Q: What surface does this minibinder cover on its target, a thioesterase domain-containing protein from Bacteroidota?

The target is: MQEKTTKIIEGIKAVIGKEEQLSPSPFMNWLKPVAVAAEYGSLTFEYKIREEMTNPMGHLHGGVIAGIIDDIMGATVYSLEKSSYFVTVNLSVDYFAPAVLGDVIHATTKVVKEGKTVINVGCELWLPAKKRLLAKASSNLMRLH

The starting binder is: STTEVPLDSGNRRFFVVLREDGDRFRVRLLLNPDGESSDEPSDDDRVLAETRTRDEDIARLFFYFLVFMIRAAS

The two are predicted to dock like this:
Amino acid sequence: MQEKTTKIIEGIKAVIGKEEQLSPSPFMNWLKPVAVAAEYGSLTFEYKIREEMTNPMGHLHGGVIAGIIDDIMGATVYSLEKSSYFVTVNLSVDYFAPAVLGDVIHATTKVVKEGKTVINVGCELWLPAKKRLLAKASSNLMRLH
Amino acid sequence: STTEVPLDSGNRRFFVVLREDGDRFRVRLLLNPDGESSDEPSDDDRVLAETRTRDEDIARLFFYFLVFMIRAAS
């Protein structure tokens, strides 16, 4: 018995490691994710920290961290292929450590609860080269009618 | 080869089109400017999104992304 999947999830799997544009979203294109892993309810994307993502001291902006997390959470819910659109109604981010210009980071999501009206998604942001947790987040996305 | 999906969202008619031309793929989201139900795109349709790539897997992912974007908004 094969695990559950969708066409979007299989499409993401097929492009793992590729640096081309993954979606029509201008914000996702600005972030430049590279797919690392995909399964039902969980995506992992890789990001390289660029100068325009940092403050003058070379540290990744907390707002960009939140943007990365929000973007991949939305992609995760999108990959479930629900019949309705879901919108973010909250995002909570705990910041634990900085990232700097040139760092390569991973964001990994997990759907914690897949309800008919509300989907809860968790996300962790890691610096894999140093085995360092950068941030941890939770969000509720609500079905639009 | 060409794959077309007509889609309706509200009172708007859209097409998502994946066209293979040699070693390249073009994916487009089109909006019919007249709002009429047509089963085929026309040269007058507005291009709302487009990508071109030599990678078929990228093209297919972009195609599915567009299709589900319109379906979810229906």

A: It covers parts of two helices and the loops that follow them, a patch of nonpolar side chains mixed with lysines and glutamates. The binder meets it mainly through one helix, with help from an adjoining strand and loop. All structures and outcomes here are computed, not measured, so real binding may differ.

Q: Taking the starting binder as the reference, what does threonine in place of its Leu61 do?

A: Predicted affinity decreases sharply. Leu61, on the binder's helix, lies against the target's Gly11, Ile12 and Leu22, whereas the variant has no reliable placement. Threonine is probably too short and polar for that patch.

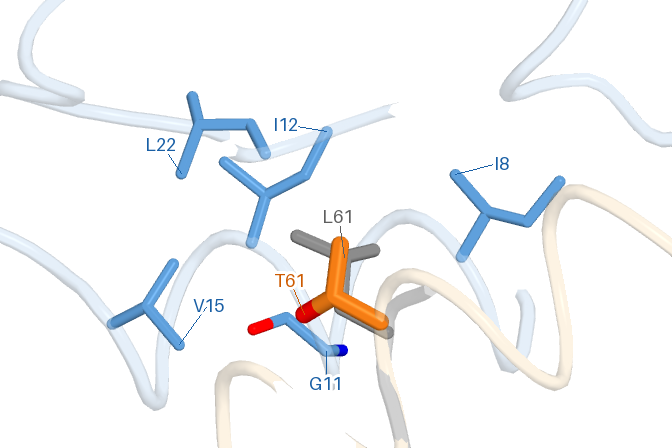
Threonine (orange) in place of Leu61 (gray), overlaid on the reference pose, with target Gly11, Ile12 and Leu22 in blue. Dashes in these pictures mark polar contacts in a single prediction; the text counts only contacts that most of the models share.

Q: What about glutamine in place of Phe68, with glutamate in place of Met69?

A: Predicted binding is essentially unchanged. On the helix, Gln68 keeps contact with target Ile8 and Glu81, loses Tyr78 and gains a hydrogen bond to the Lys82 backbone. Glu69, like methionine, touches Tyr78 and hydrogen-bonds to it.

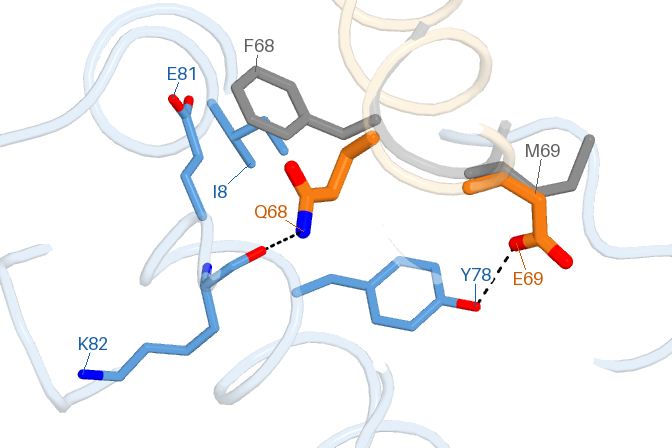
Glutamine and glutamate in place of Phe68 and Met69, with target Ile8, Tyr78, Glu81 and Lys82.

Q: And glycine in place of Ala49?

A: It is computed to be unfavorable. This strand alanine only grazes target Pro24, and glycine makes no lasting contact. So small a loss explains little, though glycine may also loosen the strand.

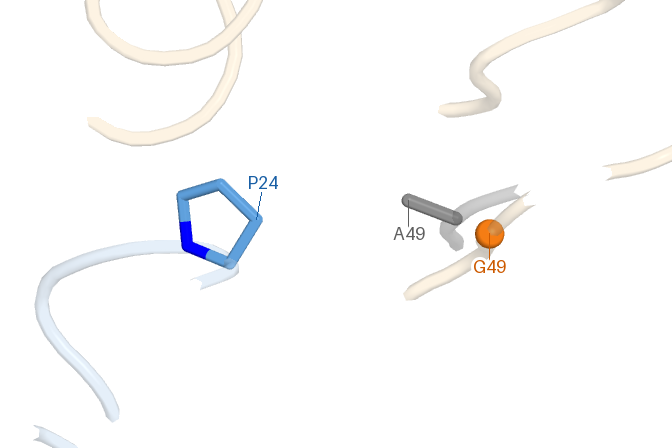
Glycine in place of Ala49, with target Pro24.

Q: How does leucine in place of Phe62 fare?

A: The variant is a poorer predicted binder. The ring reaches from the helix to target Gln21, Ser23 and Pro24, and without it the pose is uncertain. A flat face may cover that loop better than a branched one.

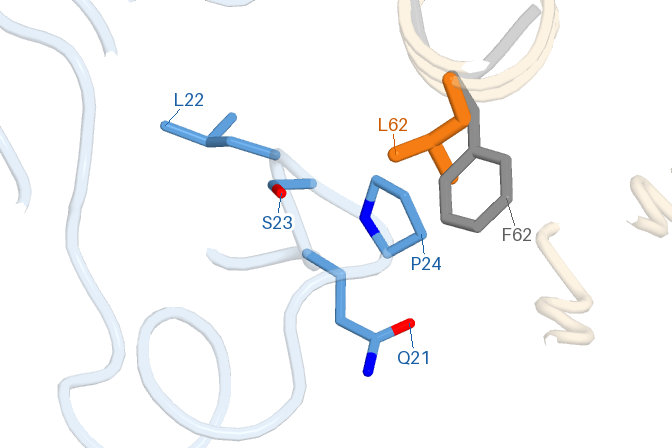
Leucine in place of Phe62, with target Gln21 through Pro24.

Q: What of proline in place of Asp55, plus histidine in place of Phe68?

A: Together they are predicted to impair binding severely, leaving no dependable pose. In the reference, loop residue Asp55 forms a salt bridge with target Lys18, while Phe68 meets Ile8, Tyr78 and Glu81. Disturbing either site could be responsible.

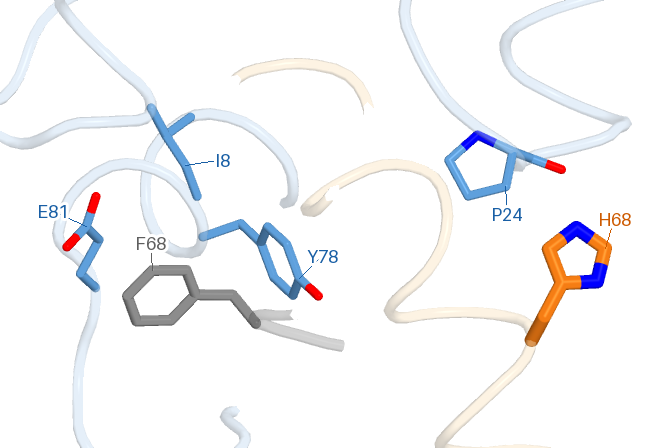
Histidine in place of Phe68, overlaid on the reference pose, with target Ile8, Tyr78 and Glu81.

Q: And glutamate in place of Asp57, with lysine in place of Ile58?

A: This is a much poorer predicted binder, with no clear placement. On the helix, Asp57 pairs with target Lys18, and Ile58 rests against Val15, Lys18 and Glu20. A new positive charge near Lys18 may be repelled, but the changes are not separated.

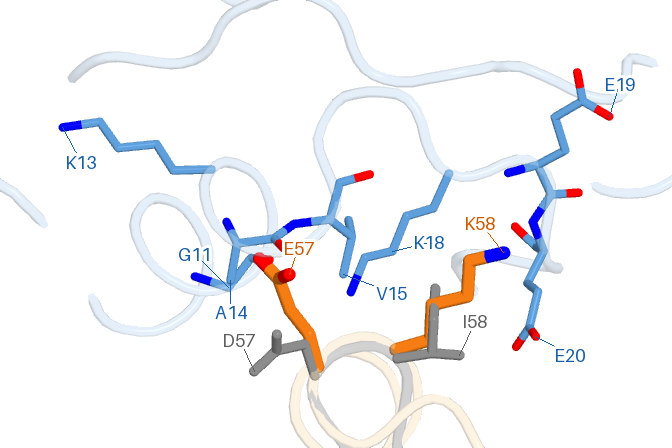
Glutamate and lysine in place of Asp57 and Ile58, overlaid on the reference pose, with target Ala14, Val15, Lys18 and Glu20.

Q: What happens with isoleucine in place of Glu4 and valine in place of Leu66?

A: Predicted affinity holds about level. Strand position 4 makes no steady contact either way. On the helix, valine still reaches target Pro24, although the binder's Phe65 no longer does. Leucine's full length seems dispensable.

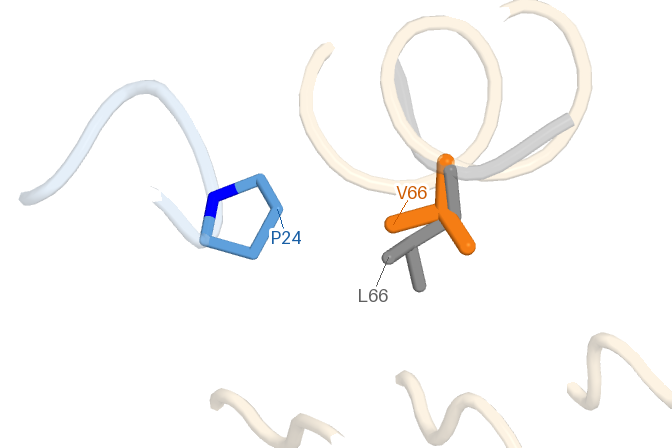
Valine in place of Leu66, with target Pro24.

Q: How about valine in place of Ile58 and tyrosine in place of Phe65?

A: Predicted affinity decreases, and the pose becomes doubtful. Helix residue Phe65 sits against target Ser23, Pro24 and Tyr78, where an added hydroxyl might fit badly. Trimming position 58 could also contribute.

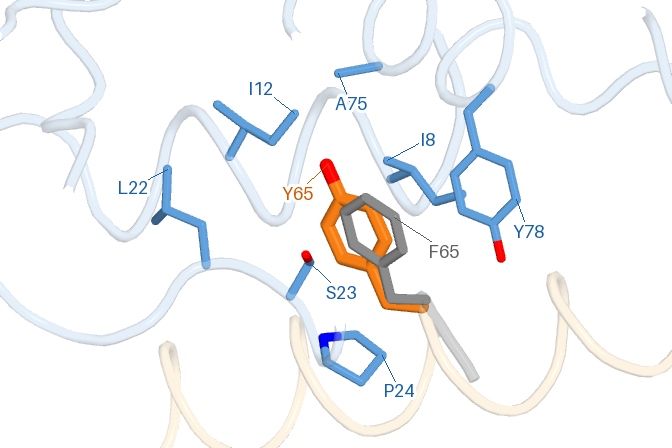
Tyrosine in place of Phe65, with target Ser23, Pro24, Ala75 and Tyr78.

Q: And glycine in place of Leu61?

A: It is computed to be strongly unfavorable, with no trustworthy pose. Glycine removes the side chain that covers target Gly11, Ile12 and Leu22, and may weaken the helix. As with threonine, nonpolar bulk appears to be missed.

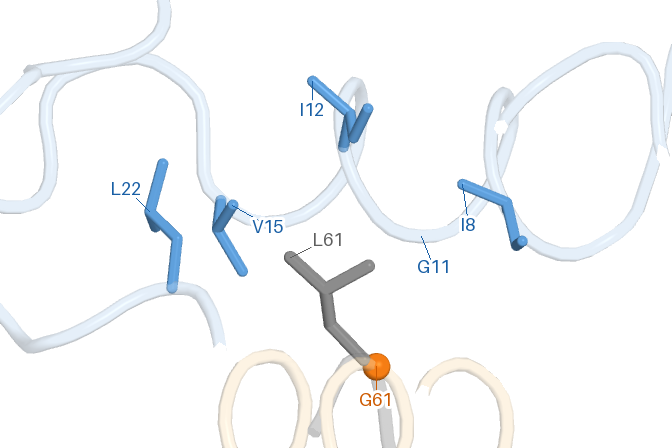
Glycine in place of Leu61, overlaid on the reference pose, with target Gly11, Ile12 and Leu22.

Q: What does tryptophan in place of Asp55 do?

A: Predicted affinity decreases greatly, and the binder's position is unresolved. A large neutral ring cannot replace the salt bridge to target Lys18 and may not suit the binder's loop.

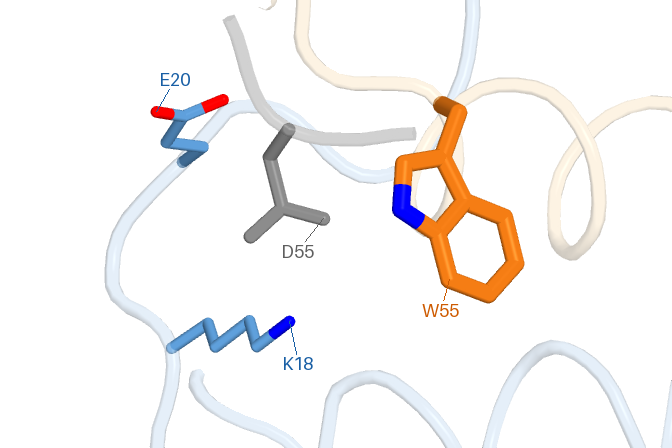
Tryptophan in place of Asp55, overlaid on the reference pose, with target Lys18 and Glu20.

Q: What about leucine in place of both Ile58 and Phe68?

A: The pair is predicted to impair binding. Both sites stay nonpolar, but it is unclear whether contacts such as those with target Val15 and Tyr78 survive, because the pose is unreliable. Shape may matter at either site.

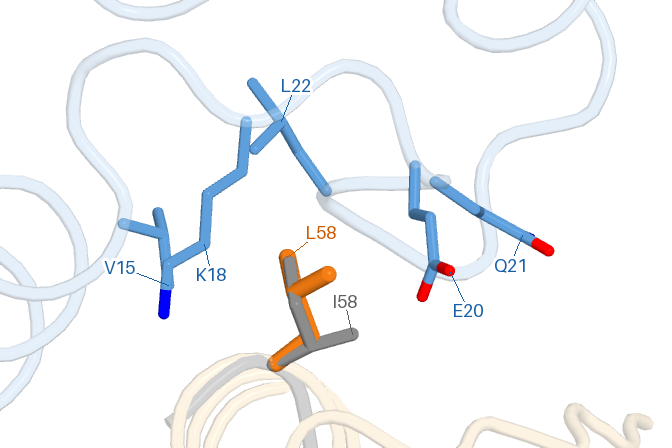
Leucine in place of Ile58, with target Val15, Lys18 and Glu20.

Q: And glutamine in place of Phe68 on its own?

A: This is a better predicted binder and becomes the reference. Glutamine keeps the contacts with target Ile8, Tyr78 and Glu81, trading a backbone hydrogen bond to Tyr78 for a bond to the Lys82 backbone. Its amide seems suited to this polar edge, and Glu69 apparently cancels the benefit in the earlier pair.

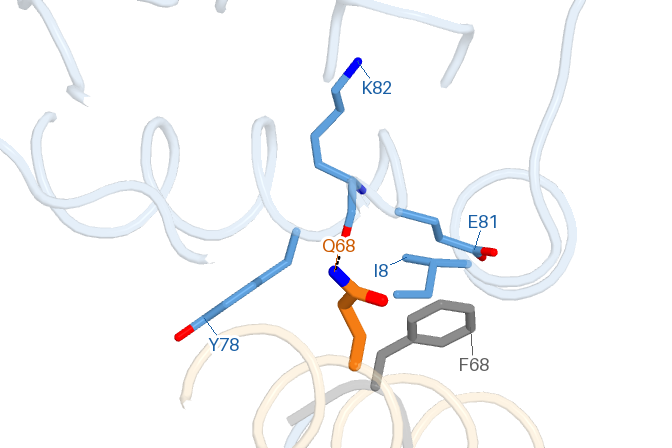
Glutamine in place of Phe68, with target Ile8, Tyr78, Glu81 and Lys82.

Q: With Gln68 carried forward, what does leucine in place of Asp55 do?

A: It is computed to be highly unfavorable, and no convincing pose emerges. Leucine removes a like charge near target Glu20, but also the partner for Lys18. The salt bridge, or aspartate's fit in the loop, probably outweighs any repulsion.

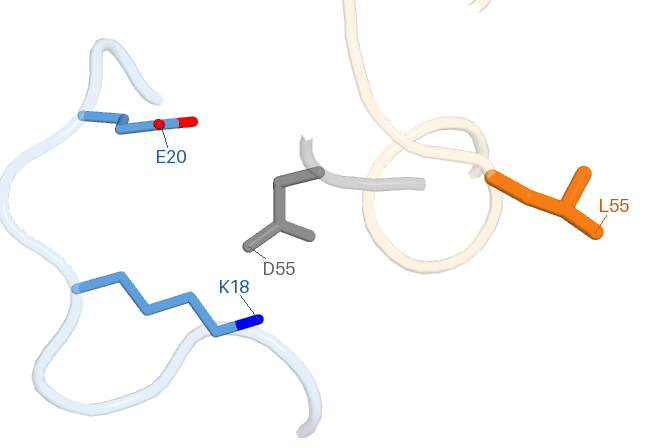
Leucine in place of Asp55, overlaid on the reference pose, with target Lys18 and Glu20.

Q: And leucine in place of Gly10?

A: The change is computed to be neutral and is not kept. This loop position has no stable contact with the target as either residue.

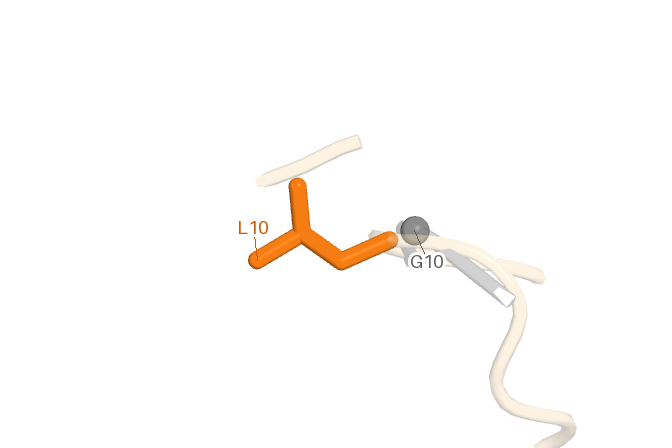
Leucine in place of Gly10, with no target residue near enough to show.

Q: How does alanine in place of both Ile58 and Leu66 fare?

A: Predicted affinity increases greatly, making this the reference. Ala58 gives up target Val15 but keeps Glu20, and Ala66 still touches Pro24. Elsewhere, the binder's Ala49 settles against Pro24, its Thr51 hydrogen-bonds to Gln21, and its Phe65 reaches Ile12. Small, helix-favoring residues may let the binder seat more closely, though neither change can take the credit alone.

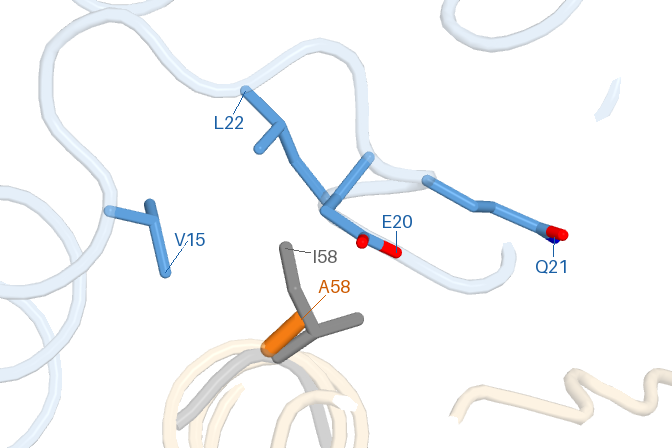
Alanine in place of Ile58, with target Val15, Glu20, Gln21 and Leu22.

Q: From there, what about glutamate in place of Tyr64 and leucine in place of Ala66?

A: The variant is a far poorer predicted binder, with an uncertain pose. In the reference, these helix residues touch target Lys7 and Pro24 respectively. Glutamate could in principle pair with lysine, but losing the ring, restoring bulk at 66, or both may cost more.

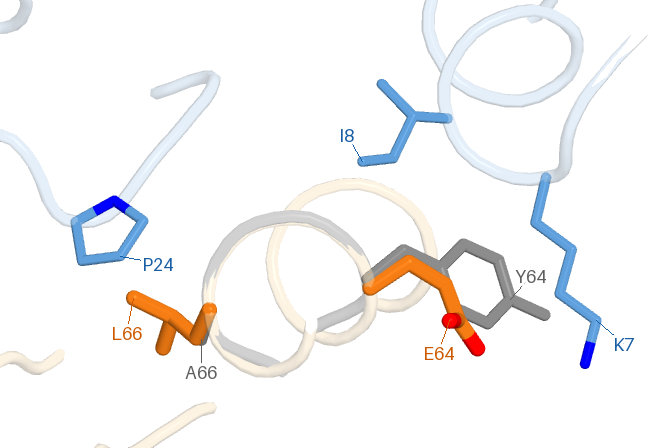
Glutamate and leucine in place of Tyr64 and Ala66, overlaid on the reference pose, with target Lys7, Ile8 and Pro24.

Q: And histidine in place of Ala58?

A: It is predicted to impair binding. Alanine touches only target Glu20, while histidine adds Val15, Lys18 and a hydrogen bond to the Glu20 backbone. However, the binder's Thr51 loses its bond to Gln21, suggesting that bulk here disturbs the neighboring strand's fit.

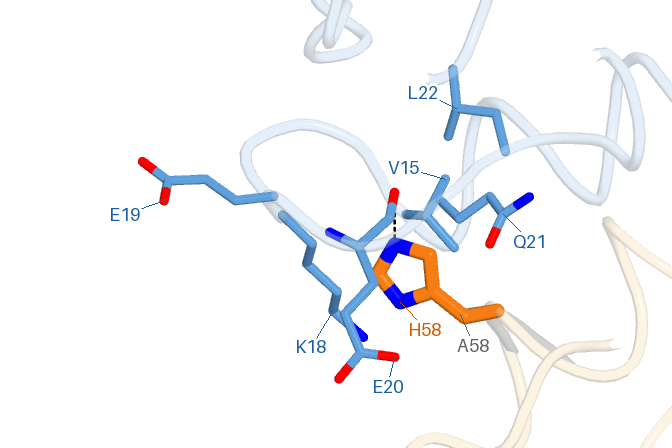
Histidine in place of Ala58, with target Val15, Lys18, Glu20 and Gln21.

Q: What about leucine in place of both Asn32 and Tyr64?

A: Predicted affinity is about the same, so the reference stands. Loop position 32 makes no steady contact before or after. Leu64 keeps target Lys7 and adds Ile8, while the binder's Phe65 loses Leu22. A ring at 64 seems optional.

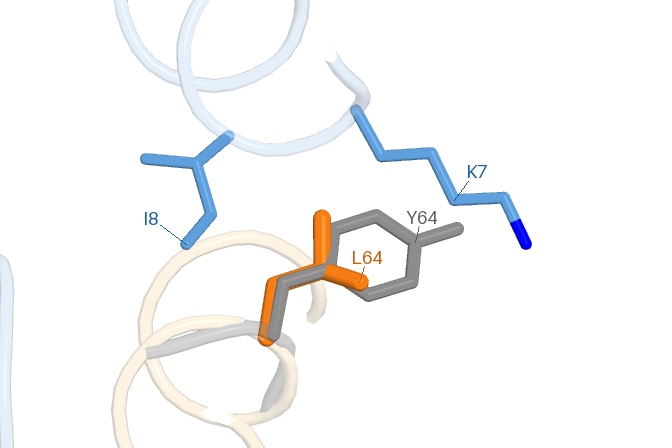
Leucine in place of Tyr64, with target Lys7 and Ile8.

Q: Which design comes out best overall?

A: The one with alanine in place of Ile58 and Leu66, and glutamine in place of Phe68. It is a far better predicted binder than the start, with a confidently modelled interface.

Its sequence is: STTEVPLDSGNRRFFVVLREDGDRFRVRLLLNPDGESSDEPSDDDRVLAETRTRDEDAARLFFYFAVQMIRAAS

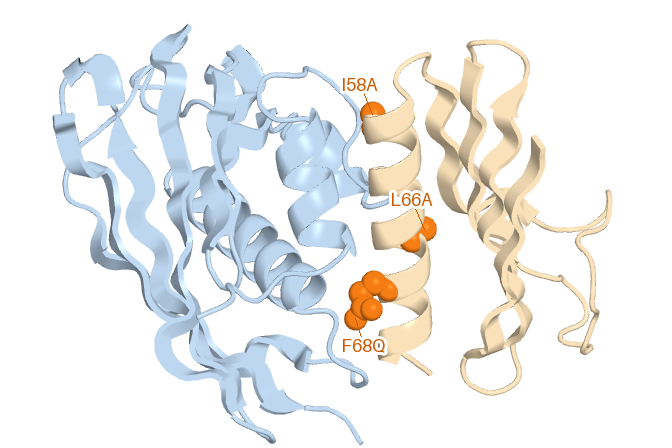
The final complex, with the target pale blue, the binder pale orange and the changed side chains as orange spheres.

Q: So what does this target want from a binder?

A: The predictions favor a nonpolar center on the binder's helix. Leu61 and Phe65 cover target Ile8, Ile12 and Leu22, the Phe62 ring lies along the loop from Gln21 to Pro24, and Met69 meets Pro24 and Tyr78.

Around that center they favor polar partners: the binder's Asp55 and Asp57 for target Lys18, its Thr51 and Thr53 for Gln21 and Glu20, and its Gln68 for the Lys82 backbone. Alanines at binder positions 58 and 66 are favored as a pair, apparently because they leave room for other contacts.

The predictions argue against shrinking the binder's Leu61, removing the ring at 62, replacing Asp55 with a nonpolar residue, or putting glycine at 49 or histidine at 58. A side chain that touches more of this target does not necessarily make a better predicted binder.